Substitutions in a nanobody designed against PilZ

The target was the type 4 fimbrial biogenesis protein PilZ from Gammaproteobacteria: MSEQNLAIQSGIVRLDIADRAELCAAYMPFITNGGLFVKQQYLTNAYYDMGADVFLLMHLVEQNERMPVAGKVVWVTPRNTGSPRPPGIGVQFAAQDNGATQQRLETLLAGMLENRRTSYTM

The starting binder was a 118-residue nanobody (VHH): QVQLQESGGGLVQAGGSLRLSCTTSGFTSSTAIISWFRQAPGEEREFVGRIINLIGSTRYADSVKGRFTISRDNAKNTFYLQMNSLKTEDTAVYYCAAIVPEDMEDYWGQGTQVTVSS

Structure prediction before any mutation:
Amino acid sequence: MSEQNLAIQSGIVRLDIADRAELCAAYMPFITNGGLFVKQQYLTNAYYDMGADVFLLMHLVEQNERMPVAGKVVWVTPRNTGSPRPPGIGVQFAAQDNGATQQRLETLLAGMLENRRTSYTM
Amino acid sequence: QVQLQESGGGLVQAGGSLRLSCTTSGFTSSTAIISWFRQAPGEEREFVGRIINLIGSTRYADSVKGRFTISRDNAKNTFYLQMNSLKTEDTAVYYCAAIVPEDMEDYWGQGTQVTVSS
């Protein structure tokens, strides 16, 4: 049993996105460059303030795709707020990849959004 | 096969400088995350610094910030740890480690000894 994880010691967050529904729930399209909500369970006991740098190793399980993503904390849902929303952080994607992360995620979600838009036009 | 090979360790006087190398093979280093750790006798392994090669982002432990710098030569698949203003407490075995995005596995080199004498 490992006592420490290389990613944790290096300040890197590993997370699994099990399916497109979970990706859709986590994705924050209203954030400049796109964003992702990361539940506290993936942060272990780490604490993140607004503006902190975060690096995510994201595994899109259905696609068997692994994406390294840099970003900054732009939202915090604290523990013990009485809110029905899960605790965690919202991470704004860094501009250094010229929107590649945003574009890839929106492509994966577009089939779902296109189906909804088709329903709205009938 | 993923491999990491450290080199450049040795004996150096306090206040001196030393550059360690980590030569990588068996993976695409441009997307890898390369970290340096160290371990002194009888102590737990300690984070030193890391580089996220894709974006060039570096982070350092407070104990070495301002004295150590991580750099790279992508053409040689080599990462460097430049250590300046060395102190006796920097004496340790230094390891490079990689997180390879393709499989998200952790890989470690064998280590290189750095000894700083007063």

The site on PilZ took in a helical stretch near the N-terminus (Leu6, Gln9, Ser10), a largely hydrophobic strand surface (Ile12, Phe55, Leu57, Met58, Pro68, Ala70) and a loop carrying Gln96 and Asp97. The strands also supplied the charges of Arg14, Asp53 and Arg66. Numbering is sequential along each chain and follows no antibody scheme.

All structures and binding outcomes here were computed, and none came from an assay. Each round was compared with the parent sequence, meaning the best design up to that point.

Round 1. The variant with Arg59→Tyr in CDR2 and Ala98→Tyr in CDR3 was predicted to perform worse against PilZ than the parent sequence. Arg59 had hydrogen-bonded to the backbone of target Ser10, while Ala98 only grazed target Leu6. The variant could not be placed reliably, so its contacts were unknown. Losing the hydrogen bond, crowding position 98, or both could have been responsible.

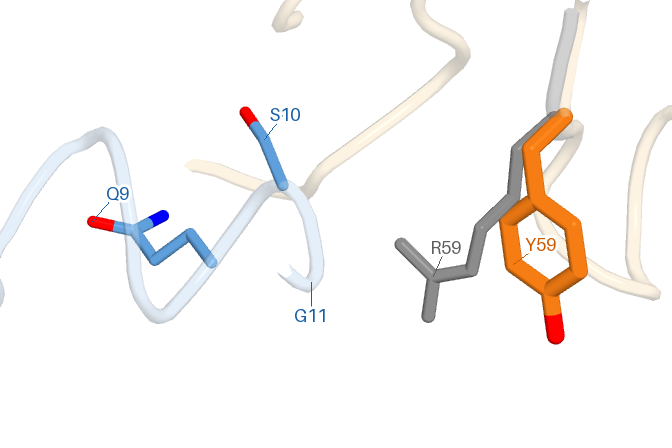
Arg59→Tyr laid onto the parent pose near target Gln9, Ser10 and Gly11, with the old side chain gray, the new one orange and target residues blue. These views use one predicted model apiece and draw its polar contacts as dashes; the text goes by what most predictions agree on, which may be fewer bonds.

Round 2. The binder with Arg59→Asp alone underperformed the parent sequence in the predictions. No dependable binding mode emerged. Aspartate is much shorter than arginine and cannot donate a hydrogen bond in its usual charged state, so it probably gave up the link to the target's Ser10 backbone.

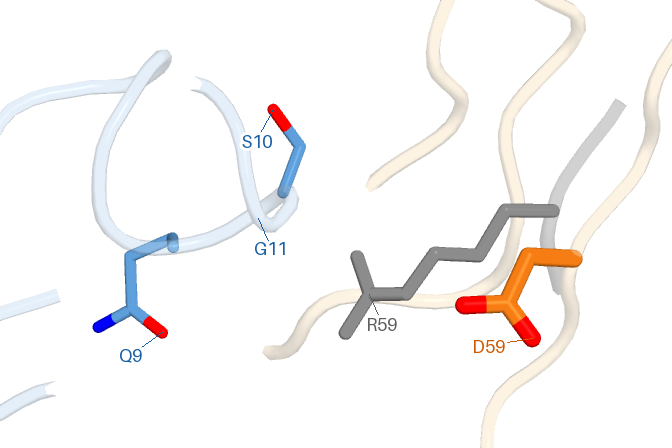
Arg59→Asp with target Gln9, Ser10 and Gly11.

Round 3. With Ile55→Phe in CDR2 and Ala97→Phe in CDR3, the binder was expected to keep roughly the affinity of the parent sequence. The ring at binder position 55 retained target Gln96 and added target Phe55 and Ala70. However, binder positions 97, 99 and 106 all stopped packing against target Leu6. Gains and losses may have cancelled, and neither substitution was kept.

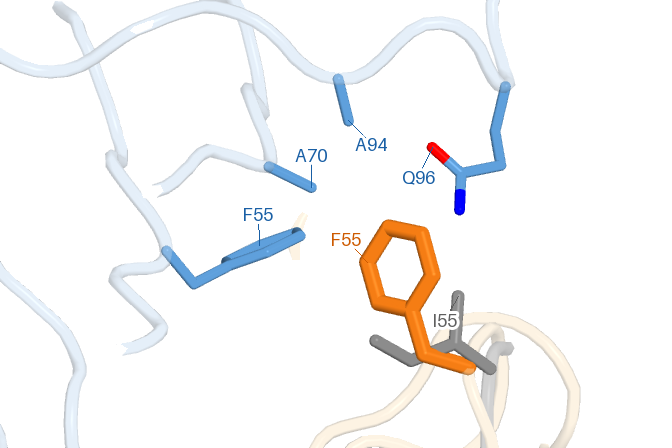
Ile55→Phe with target Phe55, Ala70 and Gln96, the old binder laid onto the new pose.

Round 4. The form carrying Ala98→Val and Asp103→Tyr, both in CDR3, was modelled as gripping the target less tightly. Ala98 and Asp103 had only brushed target Leu6 and Arg66, respectively, and the variant's placement was uncertain, so the contacts did not explain the drop.

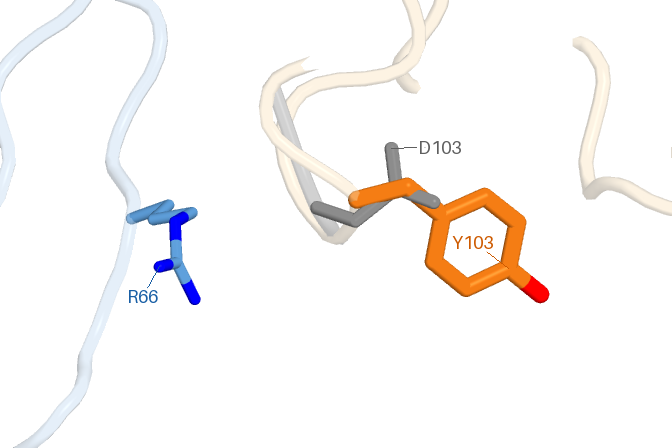
Asp103→Tyr laid onto the parent pose beside target Arg66.

Round 5. Pro101→Tyr with Asp106→Met, again in CDR3, gave a computed loss in affinity. Pro101 had made only glancing contact with target Arg66, but Asp106 had rested against target Leu6 and formed a salt bridge with target Arg14. Neutral methionine cannot replace that charge pair, which made it a plausible cause, although the substitutions were not separated and no trustworthy complex was obtained.

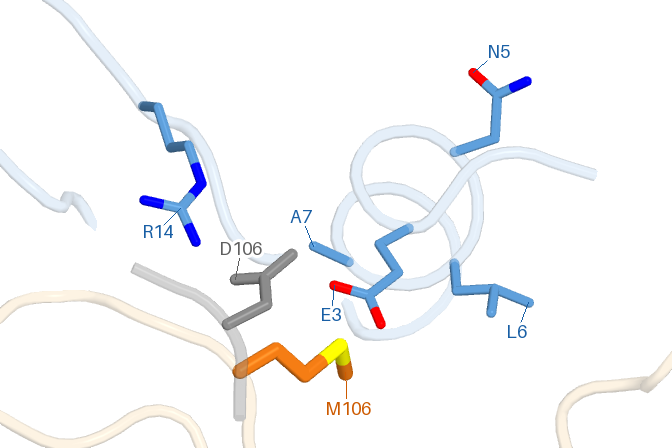
Asp106→Met with target Glu3, Leu6 and Arg14.

Round 6. Against the target, the Arg59→Leu variant was predicted to do worse than the parent sequence. It too lacked a well-defined pose. Leucine has no polar group to offer the backbone of target Ser10, and the poorer showing of aromatic, acidic and aliphatic replacements suggested that arginine's reach and hydrogen bonding mattered here.

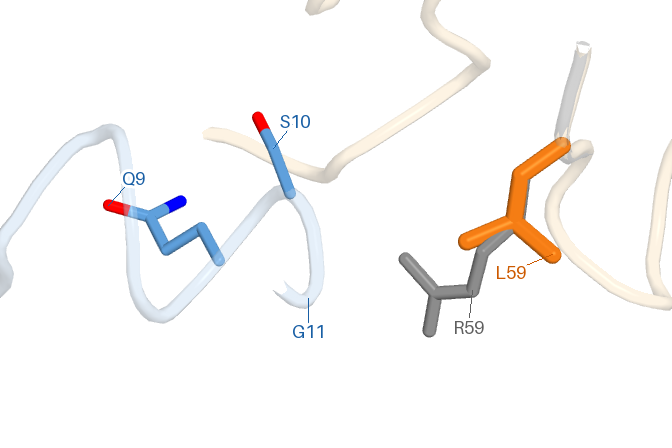
Arg59→Leu laid onto the parent pose near target Gln9, Ser10 and Gly11.

Round 7. The binder with Arg50→Lys and Leu54→Ala in CDR2 fell short of the parent sequence in predicted binding. Arg50 had lightly touched target Ser10, as Leu54 had target Pro68. Lysine kept the charge without the branched hydrogen-bonding group, and alanine removed hydrophobic surface, but with such faint contacts and no reliable new pose the cause stayed open.

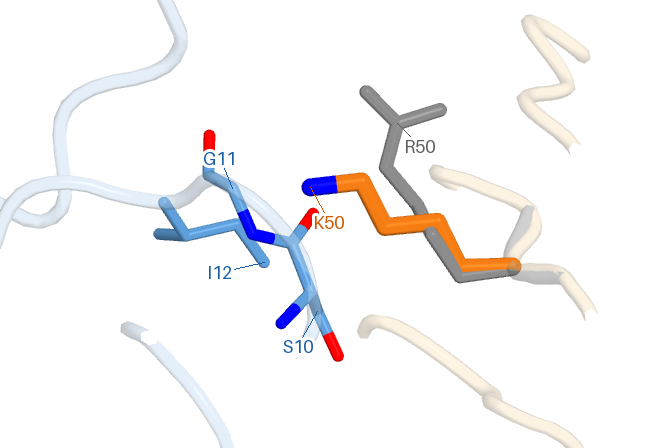
Arg50→Lys laid onto the parent pose near target Ser10, Gly11 and Ile12.

Round 8. The Ile99→Leu variant, altered in CDR3, was expected to lose affinity. Ile99 had lain against target Leu6, Ala7 and Leu57, spanning the N-terminal stretch and the strand surface, whereas the leucine version found no convincing fit. The two side chains are isomers, so shape, perhaps isoleucine's branching next to the backbone, seemed to matter beyond hydrophobicity.

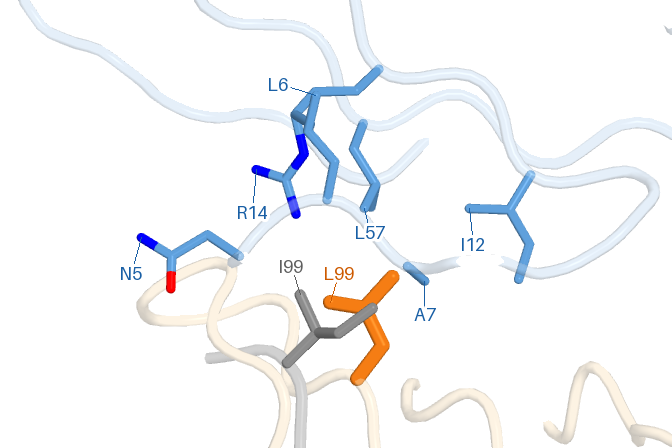
Ile99→Leu with target Leu6, Ala7, Ile12 and Leu57.

Round 9. The Met104→Phe form was modelled as gripping the target more tightly. At this CDR3 position methionine had packed only against target Arg66. Phenylalanine reached target Leu57, Met58, Arg66, Met67 and Pro68, and its backbone hydrogen-bonded to target Arg14. A broad, rigid ring probably covered this mostly nonpolar patch better than a flexible chain. Binder Arg50 also gained a hydrogen bond to the target's Ser10 backbone, although binder Ser35, Phe37 and Phe47 lost contacts with the helix. This variant became the parent sequence.

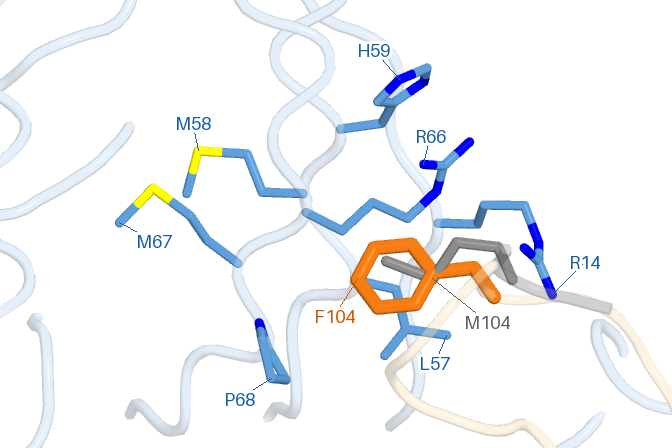
Met104→Phe with target Arg14, Leu57, Met58, Arg66, Met67 and Pro68.

Round 10. Ile33→Val in CDR1 with Pro101→Ala in CDR3 gave a computed gain in affinity. Val33 kept isoleucine's contacts with target Ile12 and Phe55, while Ala101 settled against target Pro68, where proline had only skimmed target Arg66. Binder Ser57 gained a hydrogen bond to target Asp53, and binder Ile99 reached target Ile12. Removing proline may have let the loop adjust, but neither substitution could be credited alone. Both were carried forward.

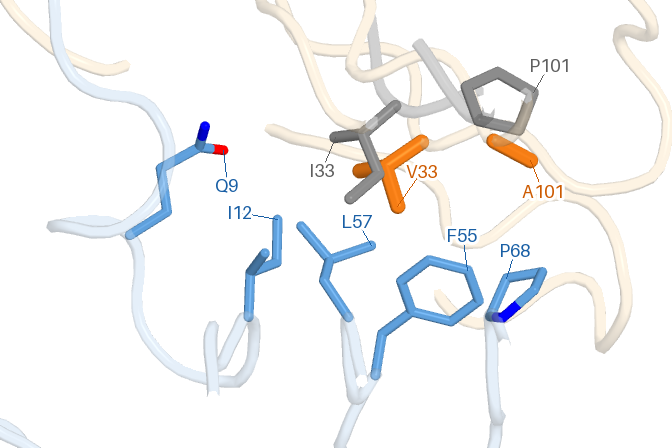
Ile33→Val and Pro101→Ala with target Ile12, Phe55, Leu57 and Pro68.

Round 11. The variant with Leu54→Ile in CDR2 and Asp103→Phe in CDR3 performed on par with the parent sequence in the predictions. Ile54 firmed up a marginal contact with target Gln96, and binder Ile52 picked up target Asp53 and Val54. Phe103, like the aspartate before it, hardly met target Arg66, so its ring apparently had little to cover. The pair was set aside.

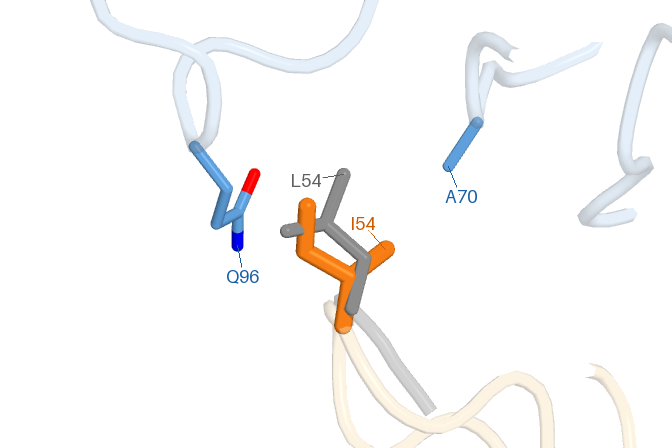
Leu54→Ile with target Ala70 and Gln96.

Round 12. The binder with Phe104→Trp roughly matched the parent sequence in predicted binding. Tryptophan held on to target Leu57, Met58 and Arg66 and added His59, but gave up target Met67, Pro68 and the hydrogen bond to Arg14. The larger ring seemed merely to trade contacts, and Phe104 stayed.

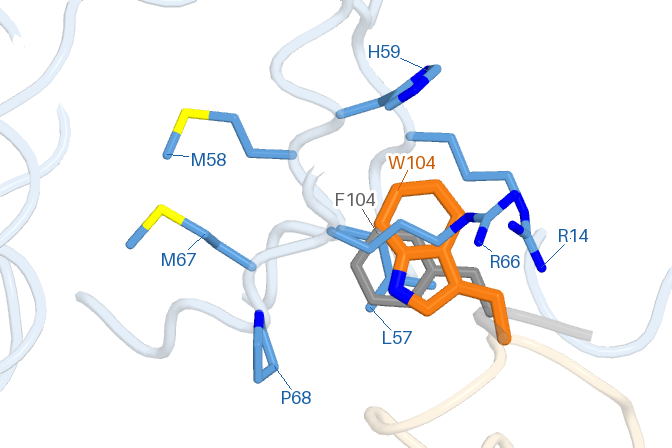
Phe104→Trp with target Leu57, Met58, His59, Arg66 and Pro68.

Round 13. The Ser29→Ile variant, altered in CDR1, was expected to gain affinity. Neither side chain made a lasting contact with PilZ, so the interface offered no explanation. An effect on loop shape was possible but unproven. Ile29 joined the parent sequence.

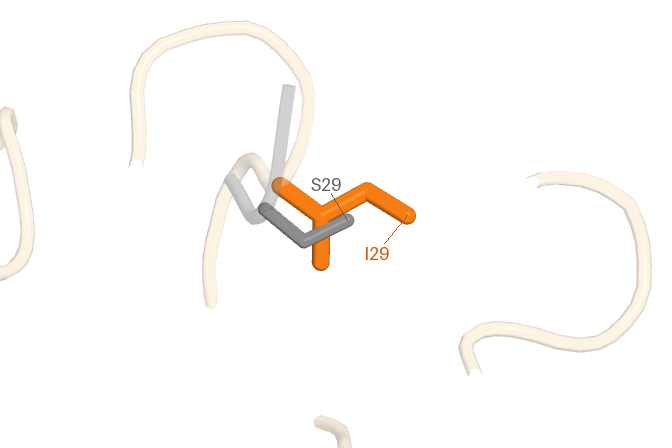
Ser29→Ile, with no target residue near enough to be drawn.

Round 14. The Arg50→His form was modelled as gripping the target about as tightly as the parent sequence. Histidine exchanged arginine's hydrogen bond to the target's Ser10 backbone for one to target Gln9, and leaned on target Ile12. Binder Ser35 also bonded to target Gln9, while binder Arg59 let go of it. The rearranged polar network apparently compensated without adding anything, and Arg50 was retained.

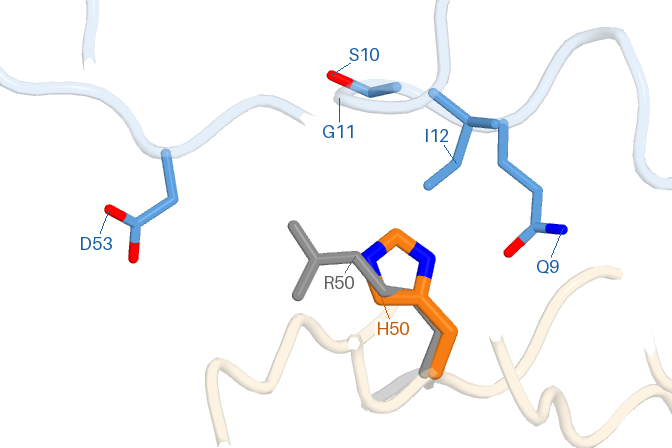
Arg50→His with target Gln9, Ser10 and Ile12.

Round 15. Arg50→Gln gave a computed loss in affinity. Like histidine, glutamine touched target Ile12, and binder Arg59 again lost its bond to the backbone of target Gln9. This time no new hydrogen bond replaced the one from position 50 to target Ser10, which may explain the difference. The parent sequence stood.

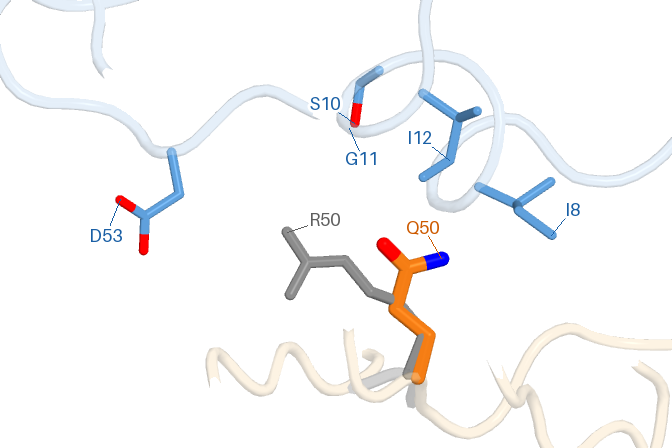
Arg50→Gln with target Ile8, Ser10 and Ile12.

Round 16. The variant with Thr31→Asn and Val33→Phe, both in CDR1, was predicted to perform better than the parent sequence. Thr31 had simply rested on target Pro68, whereas Asn31 hydrogen-bonded to its backbone. The larger Phe33 kept target Ile12 and Phe55 and extended to Ser10. Binder Ile52 gained target Asp53 and Val54, and binder Leu54 gained target Asp97, while binder Arg59 stopped packing against target Ser10. The hydrogen bond, the wider packing or both may have helped, and both substitutions were kept.

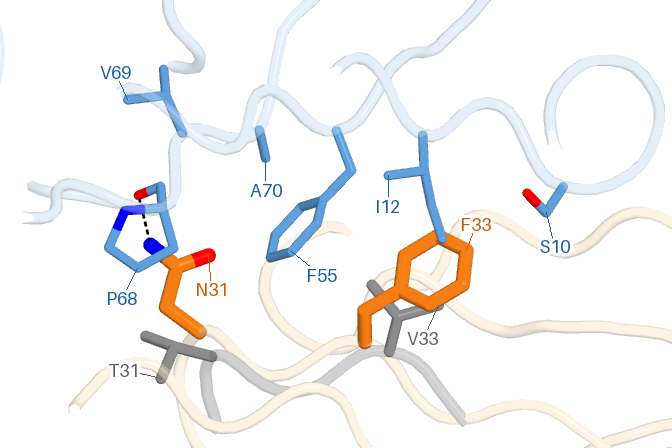
Thr31→Asn and Val33→Phe with target Ser10, Ile12, Phe55 and Pro68.

The round 16 design was the best overall, and its predicted binding was far better than that of the start, with a confidently modelled interface. It carried Ser29→Ile, Thr31→Asn, Ile33→Phe (by way of valine), Pro101→Ala and Met104→Phe: QVQLQESGGGLVQAGGSLRLSCTTSGFTISNAFISWFRQAPGEEREFVGRIINLIGSTRYADSVKGRFTISRDNAKNTFYLQMNSLKTEDTAVYYCAAIVAEDFEDYWGQGTQVTVSS

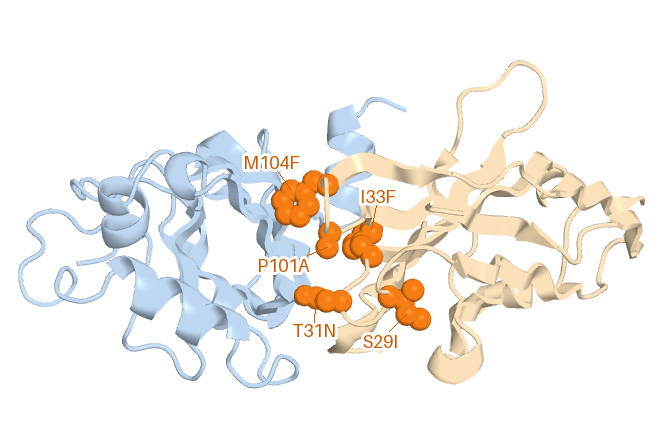
The final complex, with PilZ pale blue, the nanobody pale orange and the side chains that differ from the start as orange spheres.

On the PilZ strands, the predictions favored well-fitted hydrophobic side chains. The clearest case was an aromatic at binder position 104 over target Leu57, Met58 and Arg66, where tryptophan did no better than phenylalanine. Isoleucine was preferred to leucine at binder position 99, which ended up against target Ile12 and Leu57. Binder Phe33 on target Ile12 and Phe55, and binder Asn31 and Ala101 at target Pro68, were favored only as members of pairs, while binder Ile29 helped without a steady contact.

Around that core, the predictions favored keeping polar partners: a hydrogen bond from arginine or histidine at binder position 50 to the target helix, and probably the salt bridge from binder Asp106 to target Arg14. In the best design, binder Ser57 also bonded to target Asp53, and the aliphatic Ile52, Leu54 and Ile55 of CDR2 covered the surface from there to target Gln96. The changes to avoid were glutamine at binder position 50 and, at least in the starting sequence, any of the tested replacements for Arg59. Enlarging binder Ala98 also looked unfavorable, though it was never tried alone.